# Designing a minibinder for an archaeal endonuclease III

The target is endonuclease III, a DNA repair enzyme, from a Candidatus Bathyarchaeota archaeon (possibly just one domain).

Target: MIPIDRHINRIAHRTGIVEGNAGYDEVRRRLEEAADEDQYLDIHLALIQFGREICRARNPRCSECFLRDLCPTFQERQEKNAANEIGAAAGI

Starting minibinder, 86 residues: MEELKRAVEEAEEKAKEVVRRLKGSDSIAARIALIIGKAYLHRARNLLRRLEEEGEEGARERRREIRRLVFRNGLKFLANVLRKLQ

A model of the two together, with the target as the first chain:
């Protein structure tokens, strides 16, 4: 069983491993489906380090992440800035 | 040193090629394998950086771990991504 912490959960939601209101159990299941049991500890440690150092909660280093072109969160941030400008102009 | 640097660099170049292949794909399984592979290579890059900054003294275990992260883990997951794209 792969332990899921805040870093791994954040990575999973940002990168599209899971969607919406998925909980830690869904994140765990999807990661475990992609790996053998003897890799679970290694994957856990590697993803935590990636989350601490690159895919950080604040100021993620997307310029150092070669996955950013596939990352839905990176793309959504670009689109949300444009949508916010449109929404503000439309007013309610 | 140079051997490990080349190994990490070659694995990272392979990963960038895999990213280019995944553009336009909706495969969740391939995405997961690529993310795991990236995490492994990031850890290998960190250990390599520490080895370079501090020299080779007391570094035998770090070199073993870098080789494991690149060859046993990182490259294996990148190859899995390519198989899933076929």
């Amino acid at each position: 069983m792969i332990p899921i912490d805040r870093h791994i959960n954040r990575i999973a939601h940002r990168t599209g491993i899971v969607e919406g209101n998925a909980g830690y159990d869904e994140v765990r299941r999807r990661l475990e489906e992609a790996a053998d049991e003897d890799q679970y500890l290694d994957i856990h440690l590697a993803l935590i380090q990636f989350g601490r150092e690159i895919c950080r909660a604040r100021n993620p280093r997307c310029s150092e992440c070669f996955l950013r072109d596939l990352c839905p969160t990176f793309q959504e941030r670009q689109e949300k800035n444009a949508a916010n400008e449109i929404g503000a102009a439309a007013g309610i | 040193m140079e051997e490990l640097k080349r190994a990490v660099e070659e694995a990272e170049e392979k990963a960038k090629e895999v990213v280019r292949r995944l553009k336009g794909s909706d495969s969740i399984a391939a995405r997961i394998a690529l993310i795991i592979g990236k995490a492994y290579l990031h850890r290998a890059r960190n250990l390599l950086r520490r080895l370079e900054e501090e020299g080779e003294e007391g570094a035998r275990e770090r070199r073993r771990e870098i080789r494991r992260l690149v060859f046993r883990n990182g490259l294996k997951f990148l190859a899995n991504v390519l198989r899933k794209l076929q």

The site combines nonpolar target residues (I17, I43, L47, F66, L67, L70) with acidic ones (D36, D42, E53, D69). The binder meets it mainly through helix 2, flanked by helices 1 and 3. All structures and binding effects here are computed, and none has been tested experimentally.

Every swap is in the binder. Each mutant is built on the running best and compared with it.

## Mutant 1

Problem: Binder V19 rests on target F66 and L70, and binder I32 on target I17, R30 and A34. What does V19->M + I32->F do?

Solution: The mutant is far less likely to bind, by the model, and has no reliable pose. Both side chains grow, so crowding is plausible, though either could be responsible.

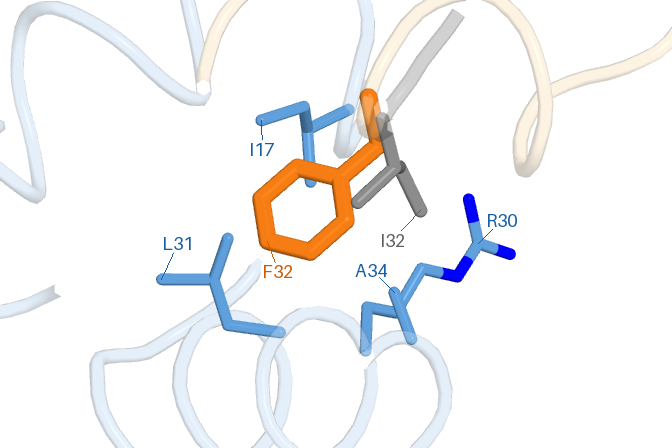
I32->F overlaid on the earlier pose near target I17, R30, L31 and A34, with the old side chain gray, the new orange and the target blue. Throughout, dashed lines are the polar contacts of just the one model drawn; the discussion ignores those that don't recur across predictions.

## Mutant 2

Problem: Binder I36 touches target I43, and binder A39 touches target A46 and L47. How does I36->V + A39->Y fare?

Solution: The modelled interaction gets weaker. The tyrosine hydrogen-bonds to target E53 and the valine adds target A46, but the pose shifts and helix 1 leaves target F66. The ring may be too large to fit without moving the binder.

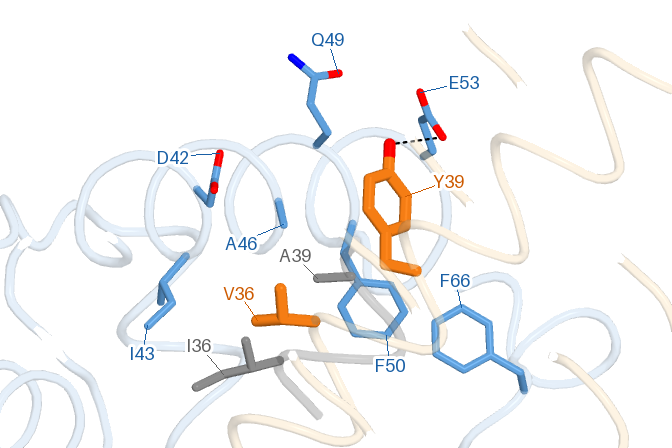
A39->Y and I36->V with target I43, A46, F50, E53 and F66.

## Mutant 3

Problem: Binder Y40 lies against target D42, I43 and A46. Binder H42 contacts target Q49, F50 and I54 and hydrogen-bonds to target E53. What follows from Y40->A + H42->W?

Solution: The pair is predicted to be tolerated, ranking about level. Alanine only grazes target A46, while tryptophan loses the hydrogen bond and reaches target F66. Gains may offset losses. The start remains the running best.

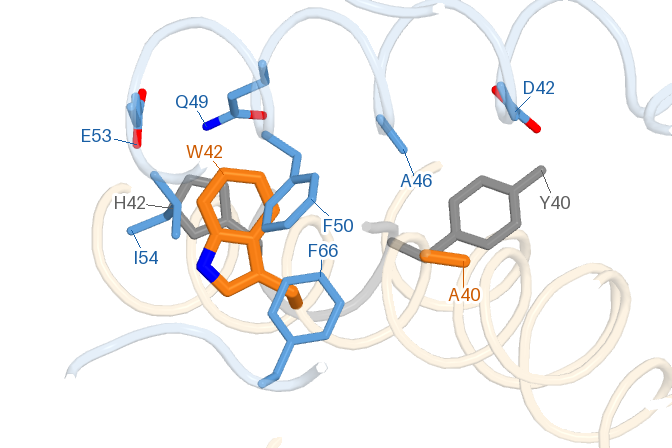
H42->W and Y40->A with target A46, F50, E53, I54 and F66.

## Mutant 4

Problem: Binder L22 sits on target L70, and binder R43 hydrogen-bonds to target Q49. Where does L22->K + R43->N rank?

Solution: Far lower, with no dependable placement. Lysine brings charge to a nonpolar contact, and asparagine lacks arginine's reach; either might matter.

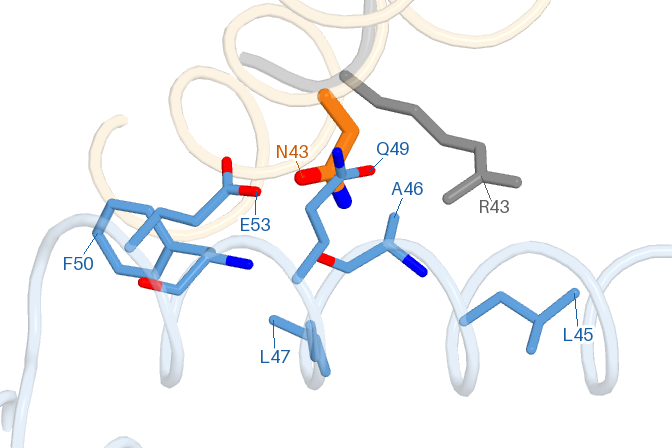
R43->N overlaid on the earlier pose near target A46, Q49 and E53.

## Mutant 5

Problem: Binder I28 only brushes target G16, I17 and R30, while binder I32 contacts target I17, R30 and A34. What about I28->R + I32->T?

Solution: This mutant is more likely to bind, by the model, and becomes the running best. Arginine forms a salt bridge with target E19, despite nearing the like-charged target R30. Threonine fits against target I17, L31 and A34. The bridge and the compact side chain may both help.

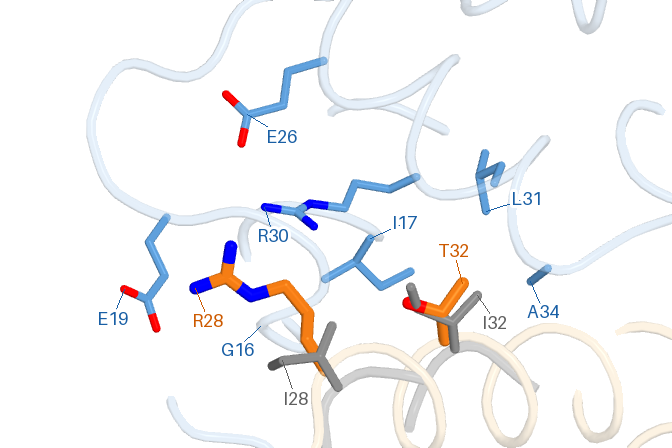
I32->T and I28->R with target I17, E19, R30, L31 and A34.

## Mutant 6

Problem: Binder A15 touches target F66, and binder I35 touches target T15 and I17. What is the effect of A15->Q + I35->E?

Solution: It is predicted to be very damaging, and no convincing complex emerges. Burying glutamate in nonpolar surroundings is probably costly, though the larger glutamine could contribute.

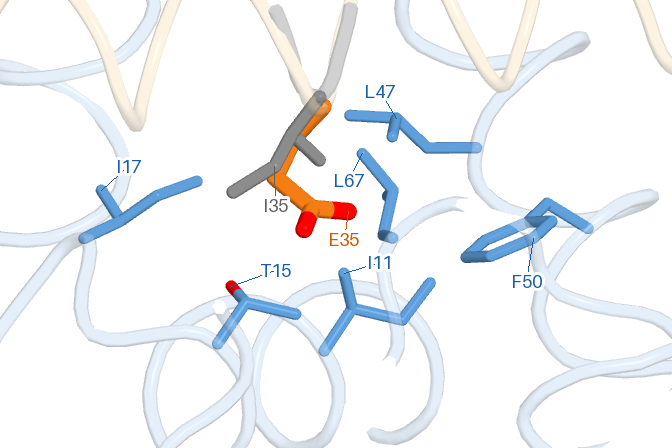
I35->E overlaid on the earlier pose near target T15, I17, L47 and L67.

## Mutant 7

Problem: Binder R31 hydrogen-bonds to the backbone of target T15 and L70, and binder K76 pairs with target D36. How does R31->T + K76->R compare?

Solution: It ranks far lower, and the pose is uncertain. Position 76 keeps its charge, so suspicion falls on threonine, which is probably too short to make arginine's backbone bonds.

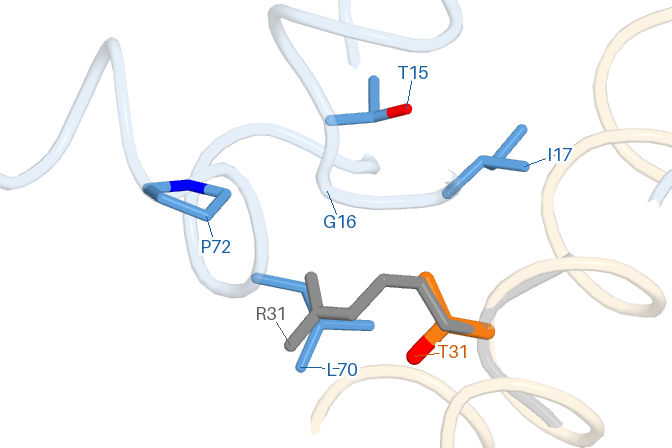
R31->T with target T15, G16, L70 and P72.

## Mutant 8

Problem: Binder V19 meets target F66, L67 and L70, and binder T32 meets target I17, L31 and A34. What happens with V19->T + T32->Y?

Solution: Binding becomes much less likely in the model, which cannot place the binder with confidence. As in mutant 1, a ring at 32 may not fit, but a hydroxyl at 19 could also disturb nonpolar packing.

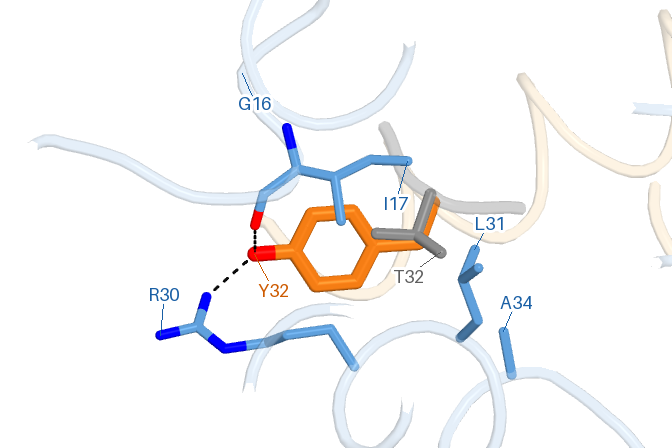
T32->Y with target I17, R30, L31 and A34.

## Mutant 9

Problem: Binder R31 bonds to the backbone of target T15 and L70, while binder I35 lies on target T15 and I17. What does R31->V + I35->K bring?

Solution: A large drop in rank and no trustworthy pose. Valine's side chain cannot hydrogen-bond, and lysine puts charge on a greasy patch. Either could suffice, echoing mutants 6 and 7.

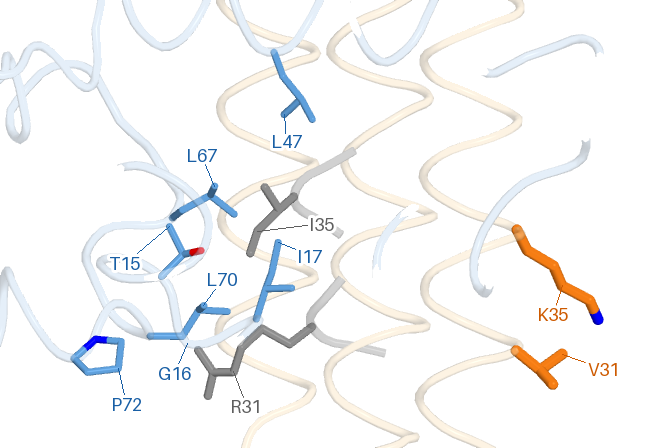
R31->V and I35->K overlaid on the earlier pose near target T15, I17, L67 and L70.

## Mutant 10

Problem: Binder Y40 contacts target D42 and I43. Binder H42 touches target Q49, F50 and I54 and bonds to target E53. How does Y40->A + H42->Y do?

Solution: The modelled interaction weakens. Tyrosine keeps the hydrogen bond and trades target F50 for F66, while alanine hardly reaches the target. Tyrosine may compensate less well than tryptophan did in mutant 3, although the parent designs differ.

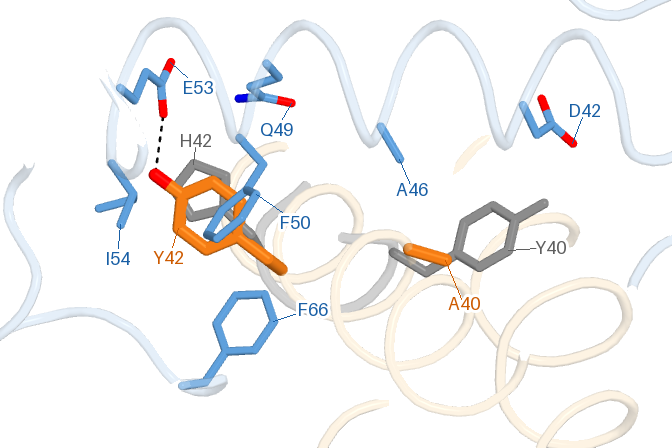
H42->Y and Y40->A with target D42, A46, E53, I54 and F66.

## Mutant 11

Problem: Binder L22 and L34 rest on target L70 and L67, respectively. What comes of L22->E + L34->H?

Solution: The pair is predicted to be severely damaging, leaving the binder's position unresolved. Polar groups probably cover these target leucines poorly.

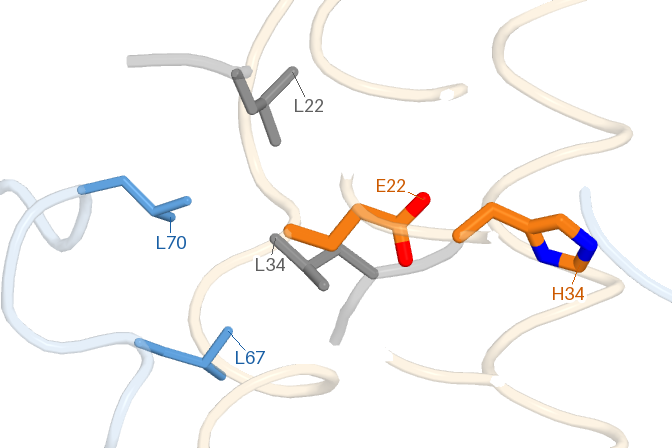
L34->H and L22->E overlaid on the earlier pose near target L67 and L70.

## Mutant 12

Problem: Binder A39 touches target A46 and L47, while binder N80 has no lasting target contact. Where does A39->I + N80->R land?

Solution: It is predicted to be advantageous and becomes the running best. Isoleucine contacts target L47 and F66. Arginine forms a salt bridge with target D36 and bonds to the backbone of target A34. Both plausibly help, even though binder A15, K16 and L22 lose contacts.

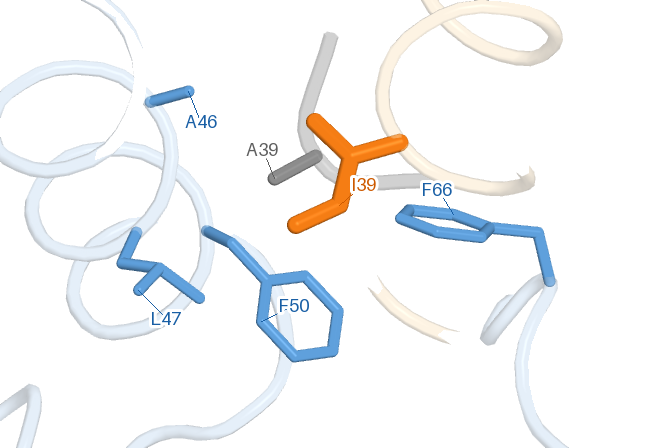
A39->I with target A46, L47, F50 and F66.

## Mutant 13

Problem: Binder Y40 now hydrogen-bonds to target Q39 and D42, and binder R43 forms a salt bridge with target D42. What does Y40->S + R43->K change?

Solution: The mutant ranks lower. Serine makes no stable contact, and lysine touches target A46 without forming the bridge. Losing the polar links to target D42 is a likely cause.

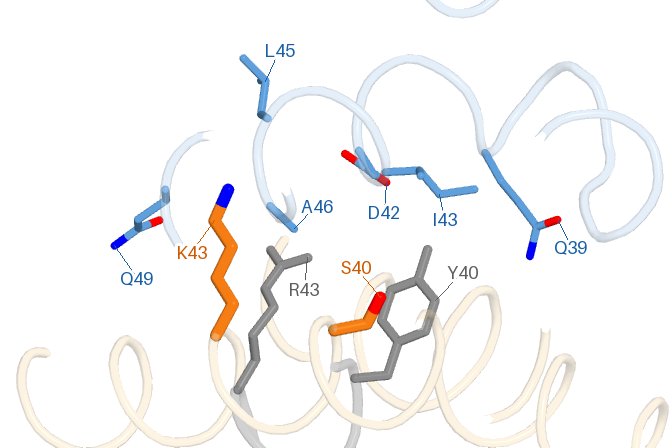
R43->K and Y40->S with target Q39, D42 and A46.

## Mutant 14

Problem: Binder I36 contacts target A34 and I43, and binder K76 pairs with target D36. How does the model judge I36->V + K76->R?

Solution: It is less likely to bind, by the model. Arginine preserves the salt bridge, but valine no longer reaches target A34. Reduced packing may be the cause; mutant 2, with the same valine, also ranked lower.

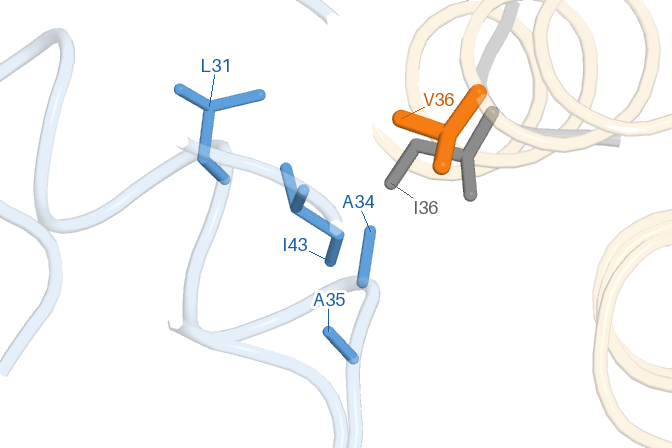
I36->V with target L31, A34, A35 and I43.

## Mutant 15

Problem: Binder T32 sits among target I17, R30, L31 and A34, and binder H42 touches target F66. What results from T32->Y + H42->F?

Solution: The rank falls sharply, and no credible pose is found. Other rings at 42 still docked, whereas every mutant with a ring at 32 has lost its pose, suggesting too little room there.

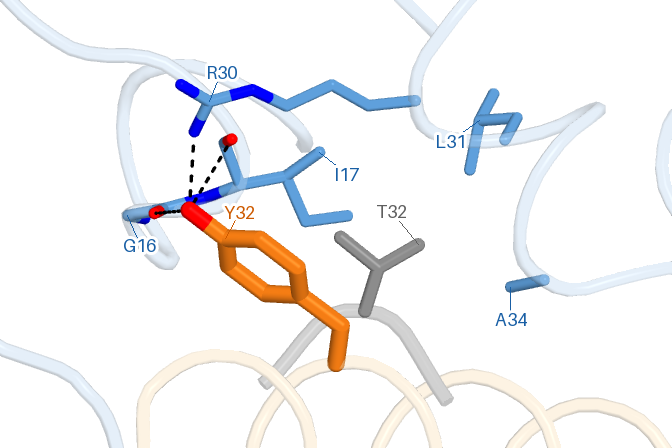
T32->Y with target G16, I17, R30, L31 and A34.

## Mutant 16

Problem: Neither binder V8 nor binder N46 is in regular contact with the target. What does V8->I + N46->E do?

Solution: The modelled interaction gets stronger, making this the running best. Neither new residue holds a target contact, so the contacts do not explain the gain.

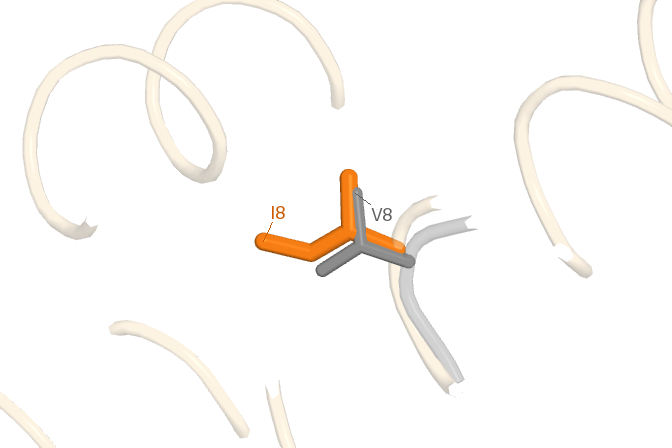
V8->I, with no target residue close enough to draw.

## Mutant 17

Problem: Binder V19 lies against target D69 and L70, and binder N73 hydrogen-bonds to target Q39. How does V19->K + N73->T fare?

Solution: It is predicted to be strongly damaging. Lysine gains a salt bridge with target D69, but threonine loses its hold on target Q39, and binder R28, R31 and T32 shed contacts. The new bridge apparently cannot offset those losses.

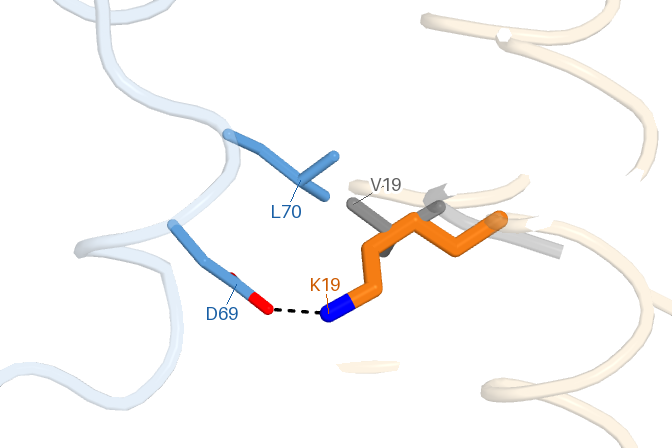
V19->K with target D69 and L70.

## What the predictions favor

Mutant 16 is the overall best. It ranks far above the start, has a confidently predicted interface, and carries V8->I + I28->R + I32->T + A39->I + N46->E + N80->R.

Final sequence: MEELKRAIEEAEEKAKEVVRRLKGSDSRAARTALIIGKIYLHRARELLRRLEEEGEEGARERRREIRRLVFRNGLKFLARVLRKLQ

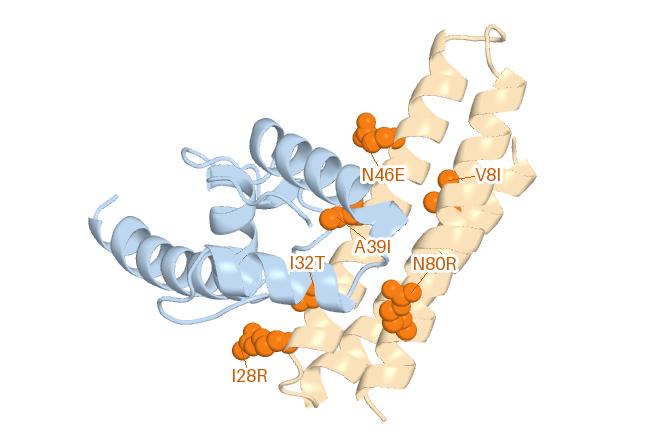
The final complex, target pale blue and binder pale orange, with side chains changed from the start as orange spheres.

Because the swaps came in pairs, preferences at single positions are inferences.

The predictions favor a nonpolar center on helix 2. Binder L34, I35, I36 and I39 cover target I17, I43, L47, F66, L67 and L70, supported by binder V19 on helix 1. Position 32 suits a compact side chain such as threonine, and binder H42 and F77 extend the packing.

Around that center, the model prefers long, positively charged side chains. Binder R28 pairs with target E19, binder K38 with target D69, binder R43 with target D42, and binder K76 and R80 with target D36. Binder R31 grips the target backbone, and binder N73 hydrogen-bonds to target Q39.

The predictions argue against rings at binder positions 32 and 39, charged or polar replacements at 19, 22, 34 and 35, and shorter side chains at 31, 36 and 43. Trimming binder Y40 is tolerated only alongside tryptophan at 42. A new salt bridge or hydrogen bond is not enough when established contacts are lost with it.